Designing a minibinder for a Ramlibacter RpiR-type domain

A proline near the start of a helix was the landmark of this site, with a valine and two arginines on the following turns. The target was an HTH rpiR-type domain-containing protein from Ramlibacter, possibly just one domain of it, and the binder was a 67-residue helical miniprotein. Every structure and binding effect here, however believable, was computed rather than measured.

Target sequence: MLDRIRSMGPRLPPAERRVGELALKDPAAFSRWPVSEIAKRSGVSTPTVVRFCRSLGYDGLTDLKERLARMTSTEPPHGR

Starting binder: PGLEEELAALEPEPDPKDPATEERAFSVGVRAYRAIVSSGSPRARRVFDRLVKRFDWVDDAARDEVQ

The two are predicted to dock like this:
Amino acid sequence: MLDRIRSMGPRLPPAERRVGELALKDPAAFSRWPVSEIAKRSGVSTPTVVRFCRSLGYDGLTDLKERLARMTSTEPPHGR
Amino acid sequence: PGLEEELAALEPEPDPKDPATEERAFSVGVRAYRAIVSSGSPRARRVFDRLVKRFDWVDDAARDEVQ
């Protein structure tokens, strides 16, 4: 997941790259922020955030966020 | 003004990628989607479906913003 963002990021348009940089900086927070907050923090428009997700091959922002949340919140089970 | 009037104001815009136009489209989309989820409004559904035909990114963005 993060490897795709990291490897494809340099190939994205500059505005979409800023979205990717934010996602790499704090993936957990990124997965919790609404699209308007992501856009504001990245300095981009809302459609740019959607295009970022589609450029990486995800089915949209919800799909990307669900995957990020699983990576950042699903640590090894604590003695289940 | 209502969501149908706001949508009608967006449809003649010659550049759908104009930042002010995109901001208005997002606002209409979020409010329409919120009405759909909260009350099942058929009017809001019609607005949302027409809006997404012109601004296809709104479907994903509005769903994300409301959830």

That proline was the target's P47. In the starting model, binder E22 lay against it, binder W57 covered target T46, P47 and V50, and binder F26 rested on target V35, S36 and T46. Around them, binder D56 and D64 formed salt bridges with target R54 and K65, binder D60 hydrogen-bonded to the backbone of target L61, and binder E65 to target V35 and S36. A script chose the edits, always applying them to the binder that was best so far, the incumbent.

Design 1. What V37L, S38A, P42R and V52S did to predicted binding was strengthen it, and this became the incumbent. None of these positions, in binder helices 2 and 3, had a steady target contact before or after. Leucine and alanine generally suit helices better than valine and serine, so the fold may have benefited, but no single edit could be credited.

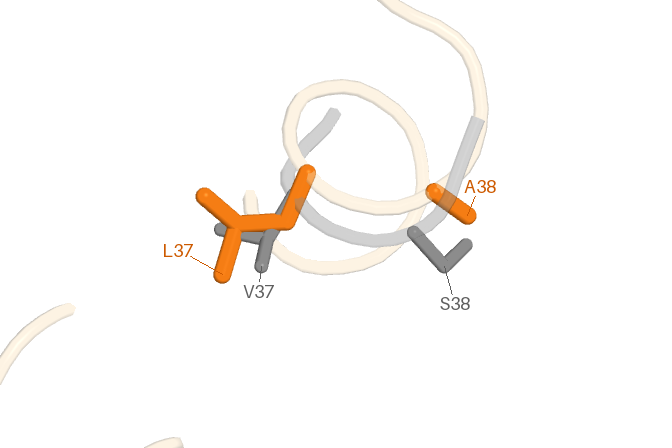
V37L and S38A, with no target residue near enough to draw; close-ups show old side chains in gray, new ones in orange and target residues in blue. These views use one predicted model apiece and draw its polar contacts as dashes; a bond that most other predictions lack is treated as absent in the text.

Design 2. With E65Y on the binder, predicted affinity fell far below the incumbent's. The helix 4 glutamate had hydrogen-bonded to both the side chain and backbone of target S36, whereas tyrosine merely leaned on that serine. This spot apparently needed a carboxylate's hydrogen bonds more than a ring's surface.

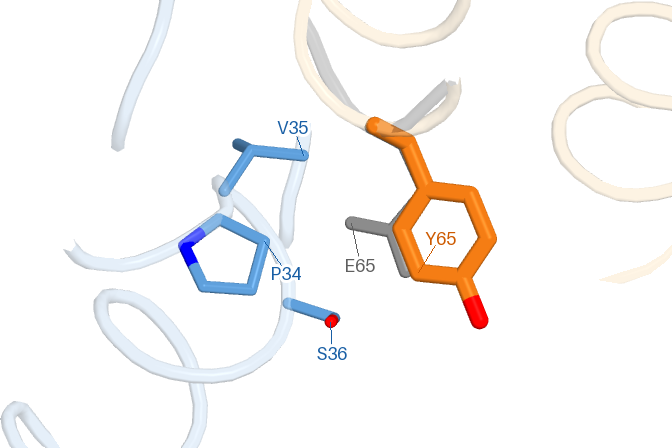
E65Y beside target P34, V35 and S36.

Design 3. I'd call K17Q, F26I, D56Y and D60L a heavy loser for predicted binding. The variant could not be placed on the target with confidence. Removing binder K17's positive charge near target R51 looked reasonable, but the set also removed the ring over target V35 and T46 and the aspartate that bonded to target L61's backbone. A leucine side chain cannot accept a hydrogen bond.

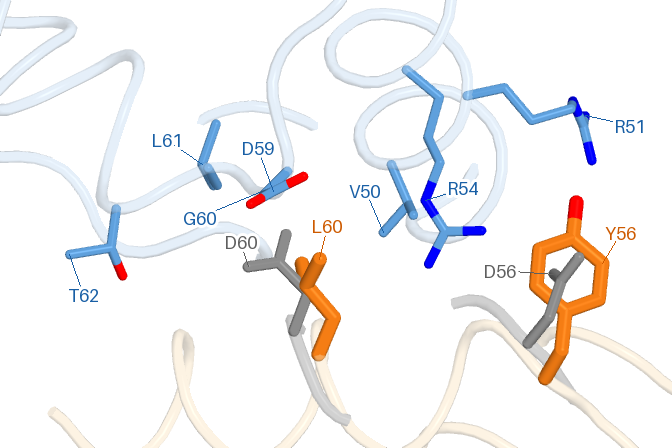
D60L and D56Y near target V50, R51, R54, G60 and L61.

Design 4. The E22D, F26H, D56E and D64E variant's predicted engagement with the target faded sharply, and no reliable pose emerged. In the incumbent, binder E22 formed a salt bridge with target R51, and binder D64 with target K65. Swapping one acid for another kept the charge but changed the reach, which may have mattered, as may the more polar ring at binder position 26.

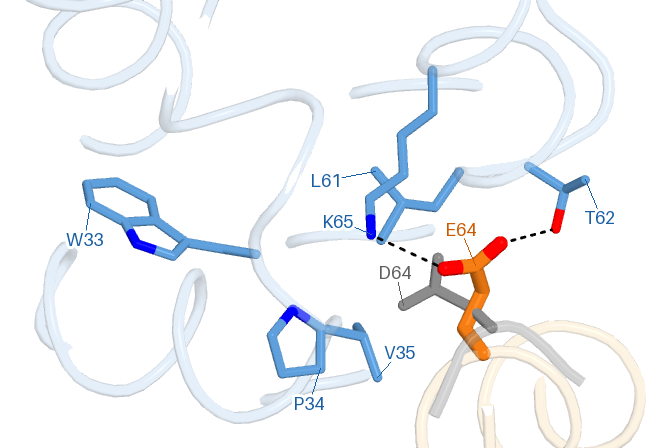
D64E near target W33, V35, L61 and K65.

Design 5. Against the target, the E22D, W57H, A61S and D64N variant was predicted to perform far worse than the incumbent. Its placement was uncertain. Histidine offered a smaller, more polar cover for target T46, P47 and V50, and serine added a hydroxyl where binder A61 had grazed target V35, T46 and V50. Asparagine also gave up the charge facing target K65. Any of the edits could have contributed.

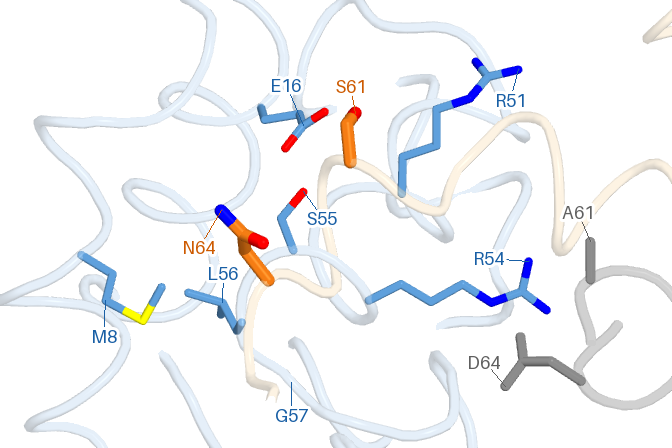
D64N and A61S, with the variant laid onto the earlier pose and target R51, R54, S55 and L56 drawn.

Design 6. K17H, E22S, F26E and E65N weakened predicted binding greatly. Binder H17 gained a hydrogen bond to target R51, and binder E26 one to target T46. However, binder S22 kept only the contact with target P47, losing the salt bridge, while the phenylalanine's packing vanished and binder N65 let go of target S36. The new bonds seemed a poor exchange.

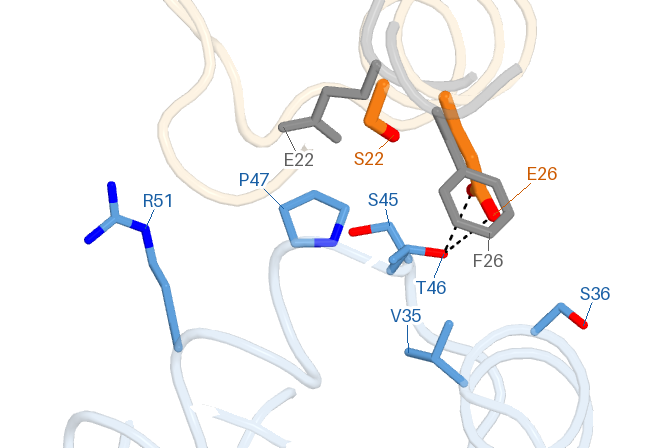
F26E and E22S near target V35, S36, T46, P47 and R51.

Design 7. With P12A, predicted affinity rose above the incumbent's, and the edit was carried forward. Neither residue at this position in binder helix 1 steadily touched the target, so direct contacts did not explain the gain. Alanine restored a backbone NH and may have relaxed the local structure. In the new incumbent, binder D60 also hydrogen-bonded to target T62.

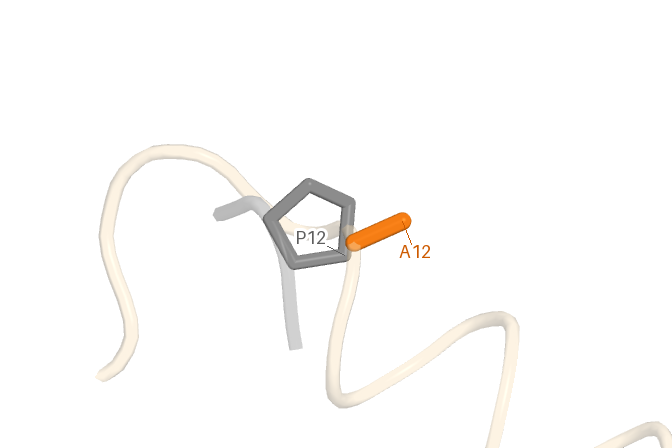
P12A, with no target residue close enough to draw.

Design 8. I'd rate E22S, F26L, D56G and E65R a major loss for predicted binding. The model found no convincing arrangement. Serine could not replace the salt bridge to target R51, and arginine put a hydrogen-bond donor where glutamate had accepted bonds from target S36. Glycine may also have loosened the binder loop whose backbone bonded to target R54.

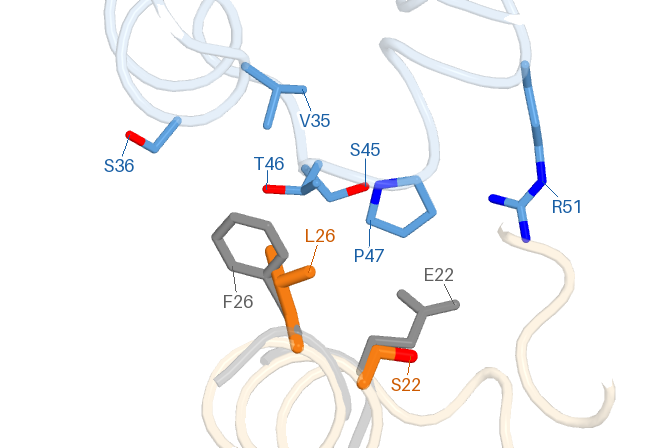
F26L and E22S, overlaid on the earlier pose, near target V35, T46, P47 and R51.

Design 9. With E22W, F26H, D56E and A61Y, modelled engagement dropped steeply, leaving no trustworthy pose. Tryptophan removed the acid facing target R51. Tyrosine put a large ring where binder A61 had only brushed target V35, T46 and V50, so crowding was plausible, though the combination could not establish it.

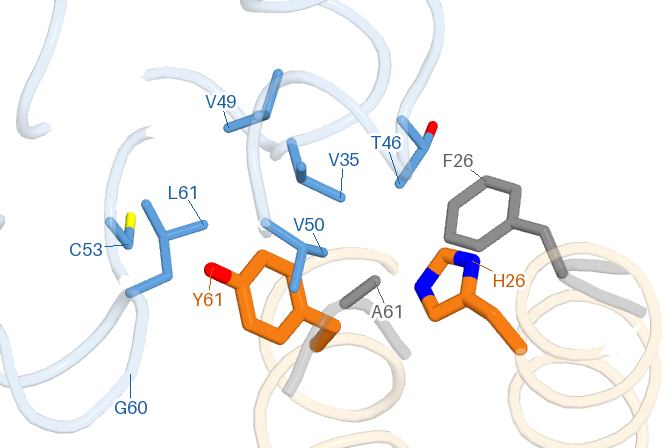
A61Y and F26H near target V35, T46, V50 and L61.

Design 10. The K17R, F26W, D56G and E65R variant performed far worse than the incumbent in the prediction, and its docking was unresolved. Arginine preserved the like charge near target R51 and replaced the acid at target S36. Tryptophan kept binder position 26 aromatic but may have been too bulky for the surface at target V35 and T46.

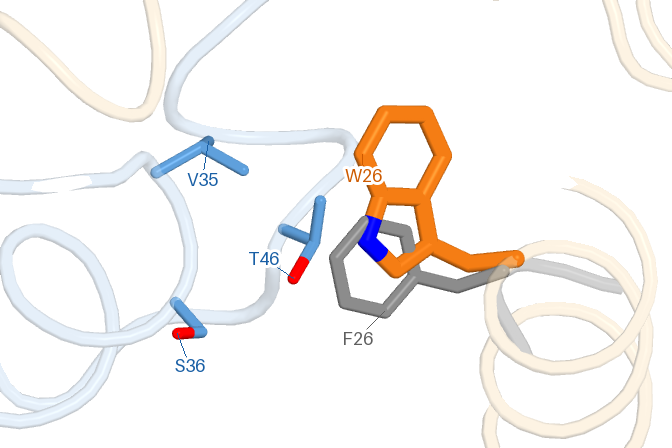
F26W, superposed on the earlier pose, beside target V35, S36 and T46.

Design 11. What S41D did to predicted binding was leave it about as it was, and the incumbent stayed. This binder loop position made no lasting target contact as serine or aspartate, so the extra negative charge presumably had little to act on.

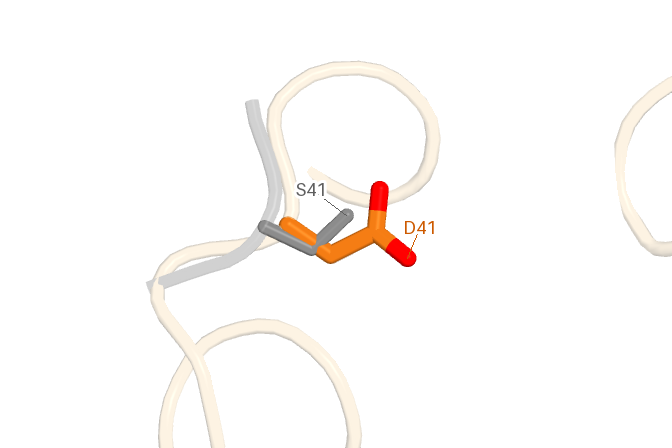
S41D, with no target residue within drawing range.

Design 12. D60W put predicted affinity far below the incumbent's. The aspartate in binder helix 4 had hydrogen-bonded to the backbones of target L61 and T62 and to T62's side chain. Tryptophan abandoned those bonds and spread over target V50, C53, R54, D59 and G60. Binder E65 gained a bond to target V35's backbone, but binder E22 lost its salt bridge to target R51. Broader packing apparently could not replace a small acid fitted to the start of a target helix.

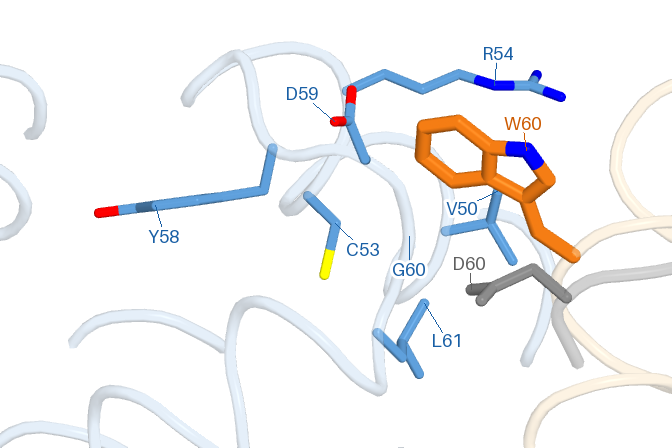
D60W near target V50, C53, R54, D59, G60 and L61.

Design 13. I'd call R34V a big loser for predicted binding. The arginine in binder helix 2 had no steady target contact, yet the variant could not be confidently docked. The contacts offered no explanation. Valine is a weaker helix former, so a disturbed binder fold was one possibility.

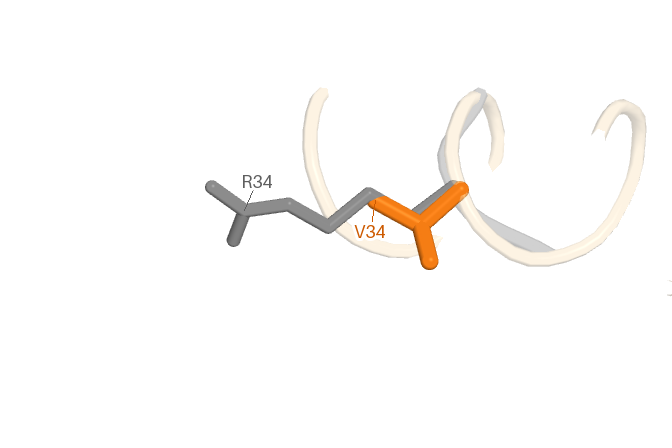
R34V, laid onto the earlier pose, with no target residue near enough to draw.

Design 14. The A9E, K17A, F26L and V30K variant's predicted engagement faded badly. Binder positions 9 and 30 stayed clear of the target, and alanine removed the like charge near target R51. Leucine only skimmed target T46, where phenylalanine had also covered target V35 and S36. Binder E65 picked up packing on target V35, but binder D60 lost its bonds to target T62. The missing ring was a likely contributor, though it was not tested alone.

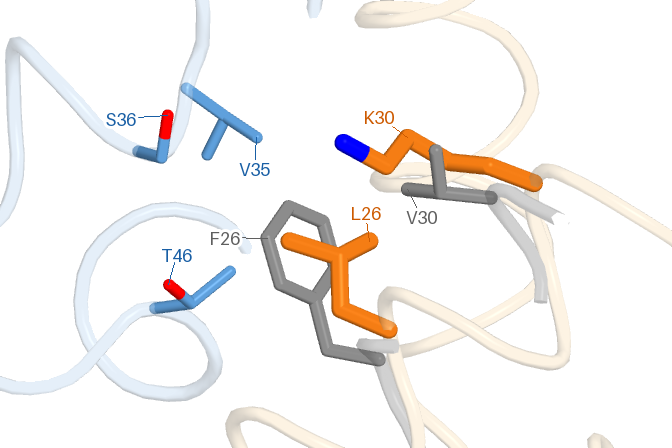
F26L and V30K near target V35, S36 and T46.

Design 15. Against the target, the A20K, R42K, D59G and D60E variant was predicted to perform worse than the incumbent. Of these binder positions, only 60 made steady contact. Glutamate kept the bond to target L61's backbone and, along with binder D56, formed a salt bridge to target R54, but it lost target T62. The longer acid may have fitted less well, or the neighboring glycine may have weakened binder helix 4.

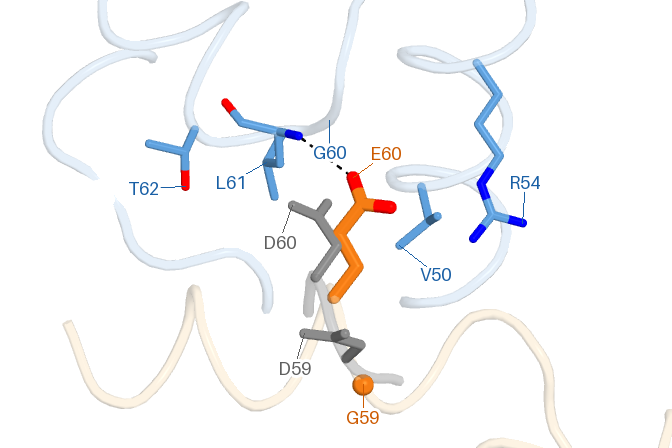
D60E and D59G near target V50, R54, G60, L61 and T62.

Design 16. W57E, D60N, D64N and E65H cut predicted binding severely, with no dependable pose. Together they rewrote the contact face of binder helix 4. A charge replaced the ring over target P47 and V50, while the acids serving target L61, T62, K65 and S36 were neutralized. Each was a plausible cost.

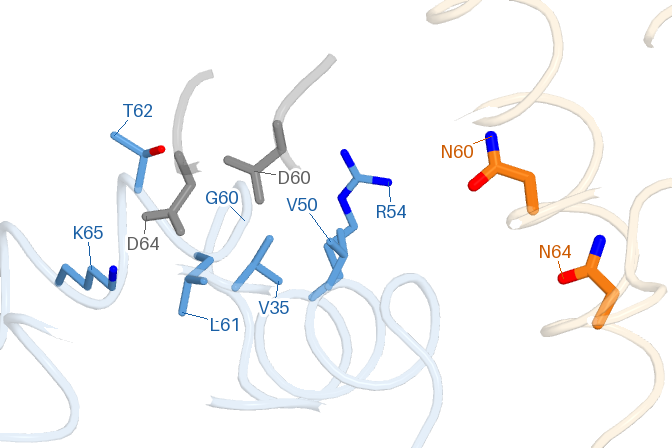
D64N and D60N, overlaid on the earlier pose, near target V35, L61, T62 and K65.

Design 17. With K17T, E22Y, D56H and D64A, computed affinity decreased greatly, and the binder's position was left in doubt. The set removed the acids paired with target R51 and K65, and alanine's side chain could not bond to target V35's backbone. Relieving the like charge at binder position 17 was not enough to compensate.

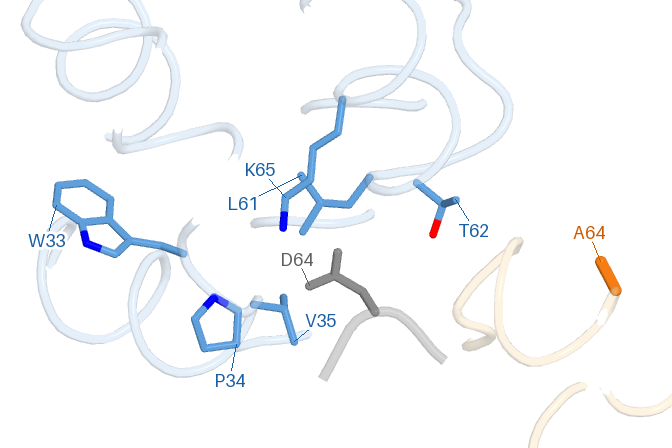
D64A, superposed on the earlier pose, near target W33, V35, L61 and K65.

Design 18. I'd count D56E, D60G, A61M and E65L a large loss for predicted binding. No credible complex formed in the model. Glycine and leucine removed the side chains that bonded to target L61, T62 and S36, and methionine added bulk beside target V35, T46 and V50. Their separate effects remained unknown.

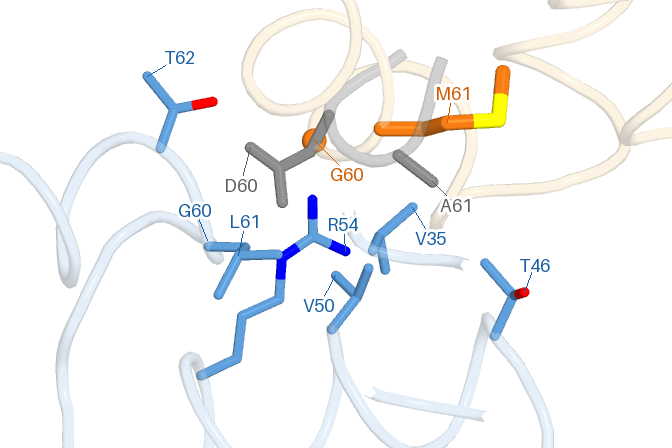
D60G and A61M, laid onto the earlier pose, near target V35, T46, V50, L61 and T62.

The best overall was design 7, carrying P12A, V37L, S38A, P42R and V52S. Its predicted binding was far better than the starting binder's and its interface was confidently modelled, although none of its edits made steady contact with the target.

Final binder: PGLEEELAALEAEPDPKDPATEERAFSVGVRAYRAILASGSRRARRVFDRLSKRFDWVDDAARDEVQ

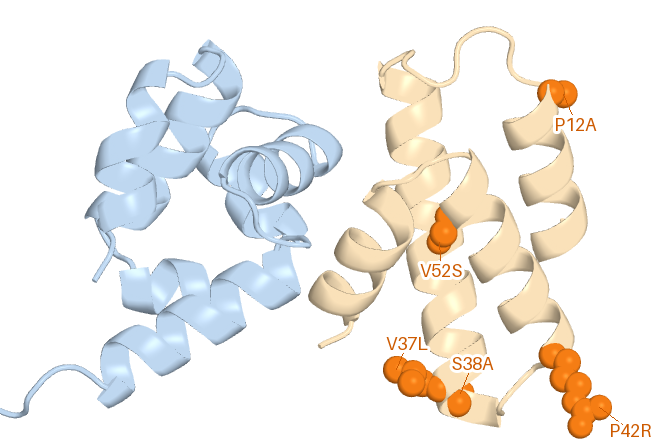
The final complex, with the target in pale blue, the binder in pale orange and side chains changed from the start as orange spheres.

For this target, the predictions favored an aromatic center ringed by acids. Binder F26 covered target V35, S36 and T46, and binder W57 covered target T46, P47 and V50, with a small A61 alongside. The clearest evidence, from single edits, favored aspartate at binder position 60 for target L61 and T62, and glutamate at binder position 65 for target S36. Binder E22 paired with target R51, binder D64 bridged target V35's backbone and K65, and the backbone of binder D56 held target R54. These residues, like the rings, were changed only in combinations, so their individual importance was less certain.

The predictions argued against replacing the hydrogen-bonding acids with bulky aromatics and, more tentatively, against shrinking the central rings or making them polar. They also favored keeping binder R34, despite its lack of steady contact, and looking for gains in the helices that supported the binding face while leaving its side chains intact.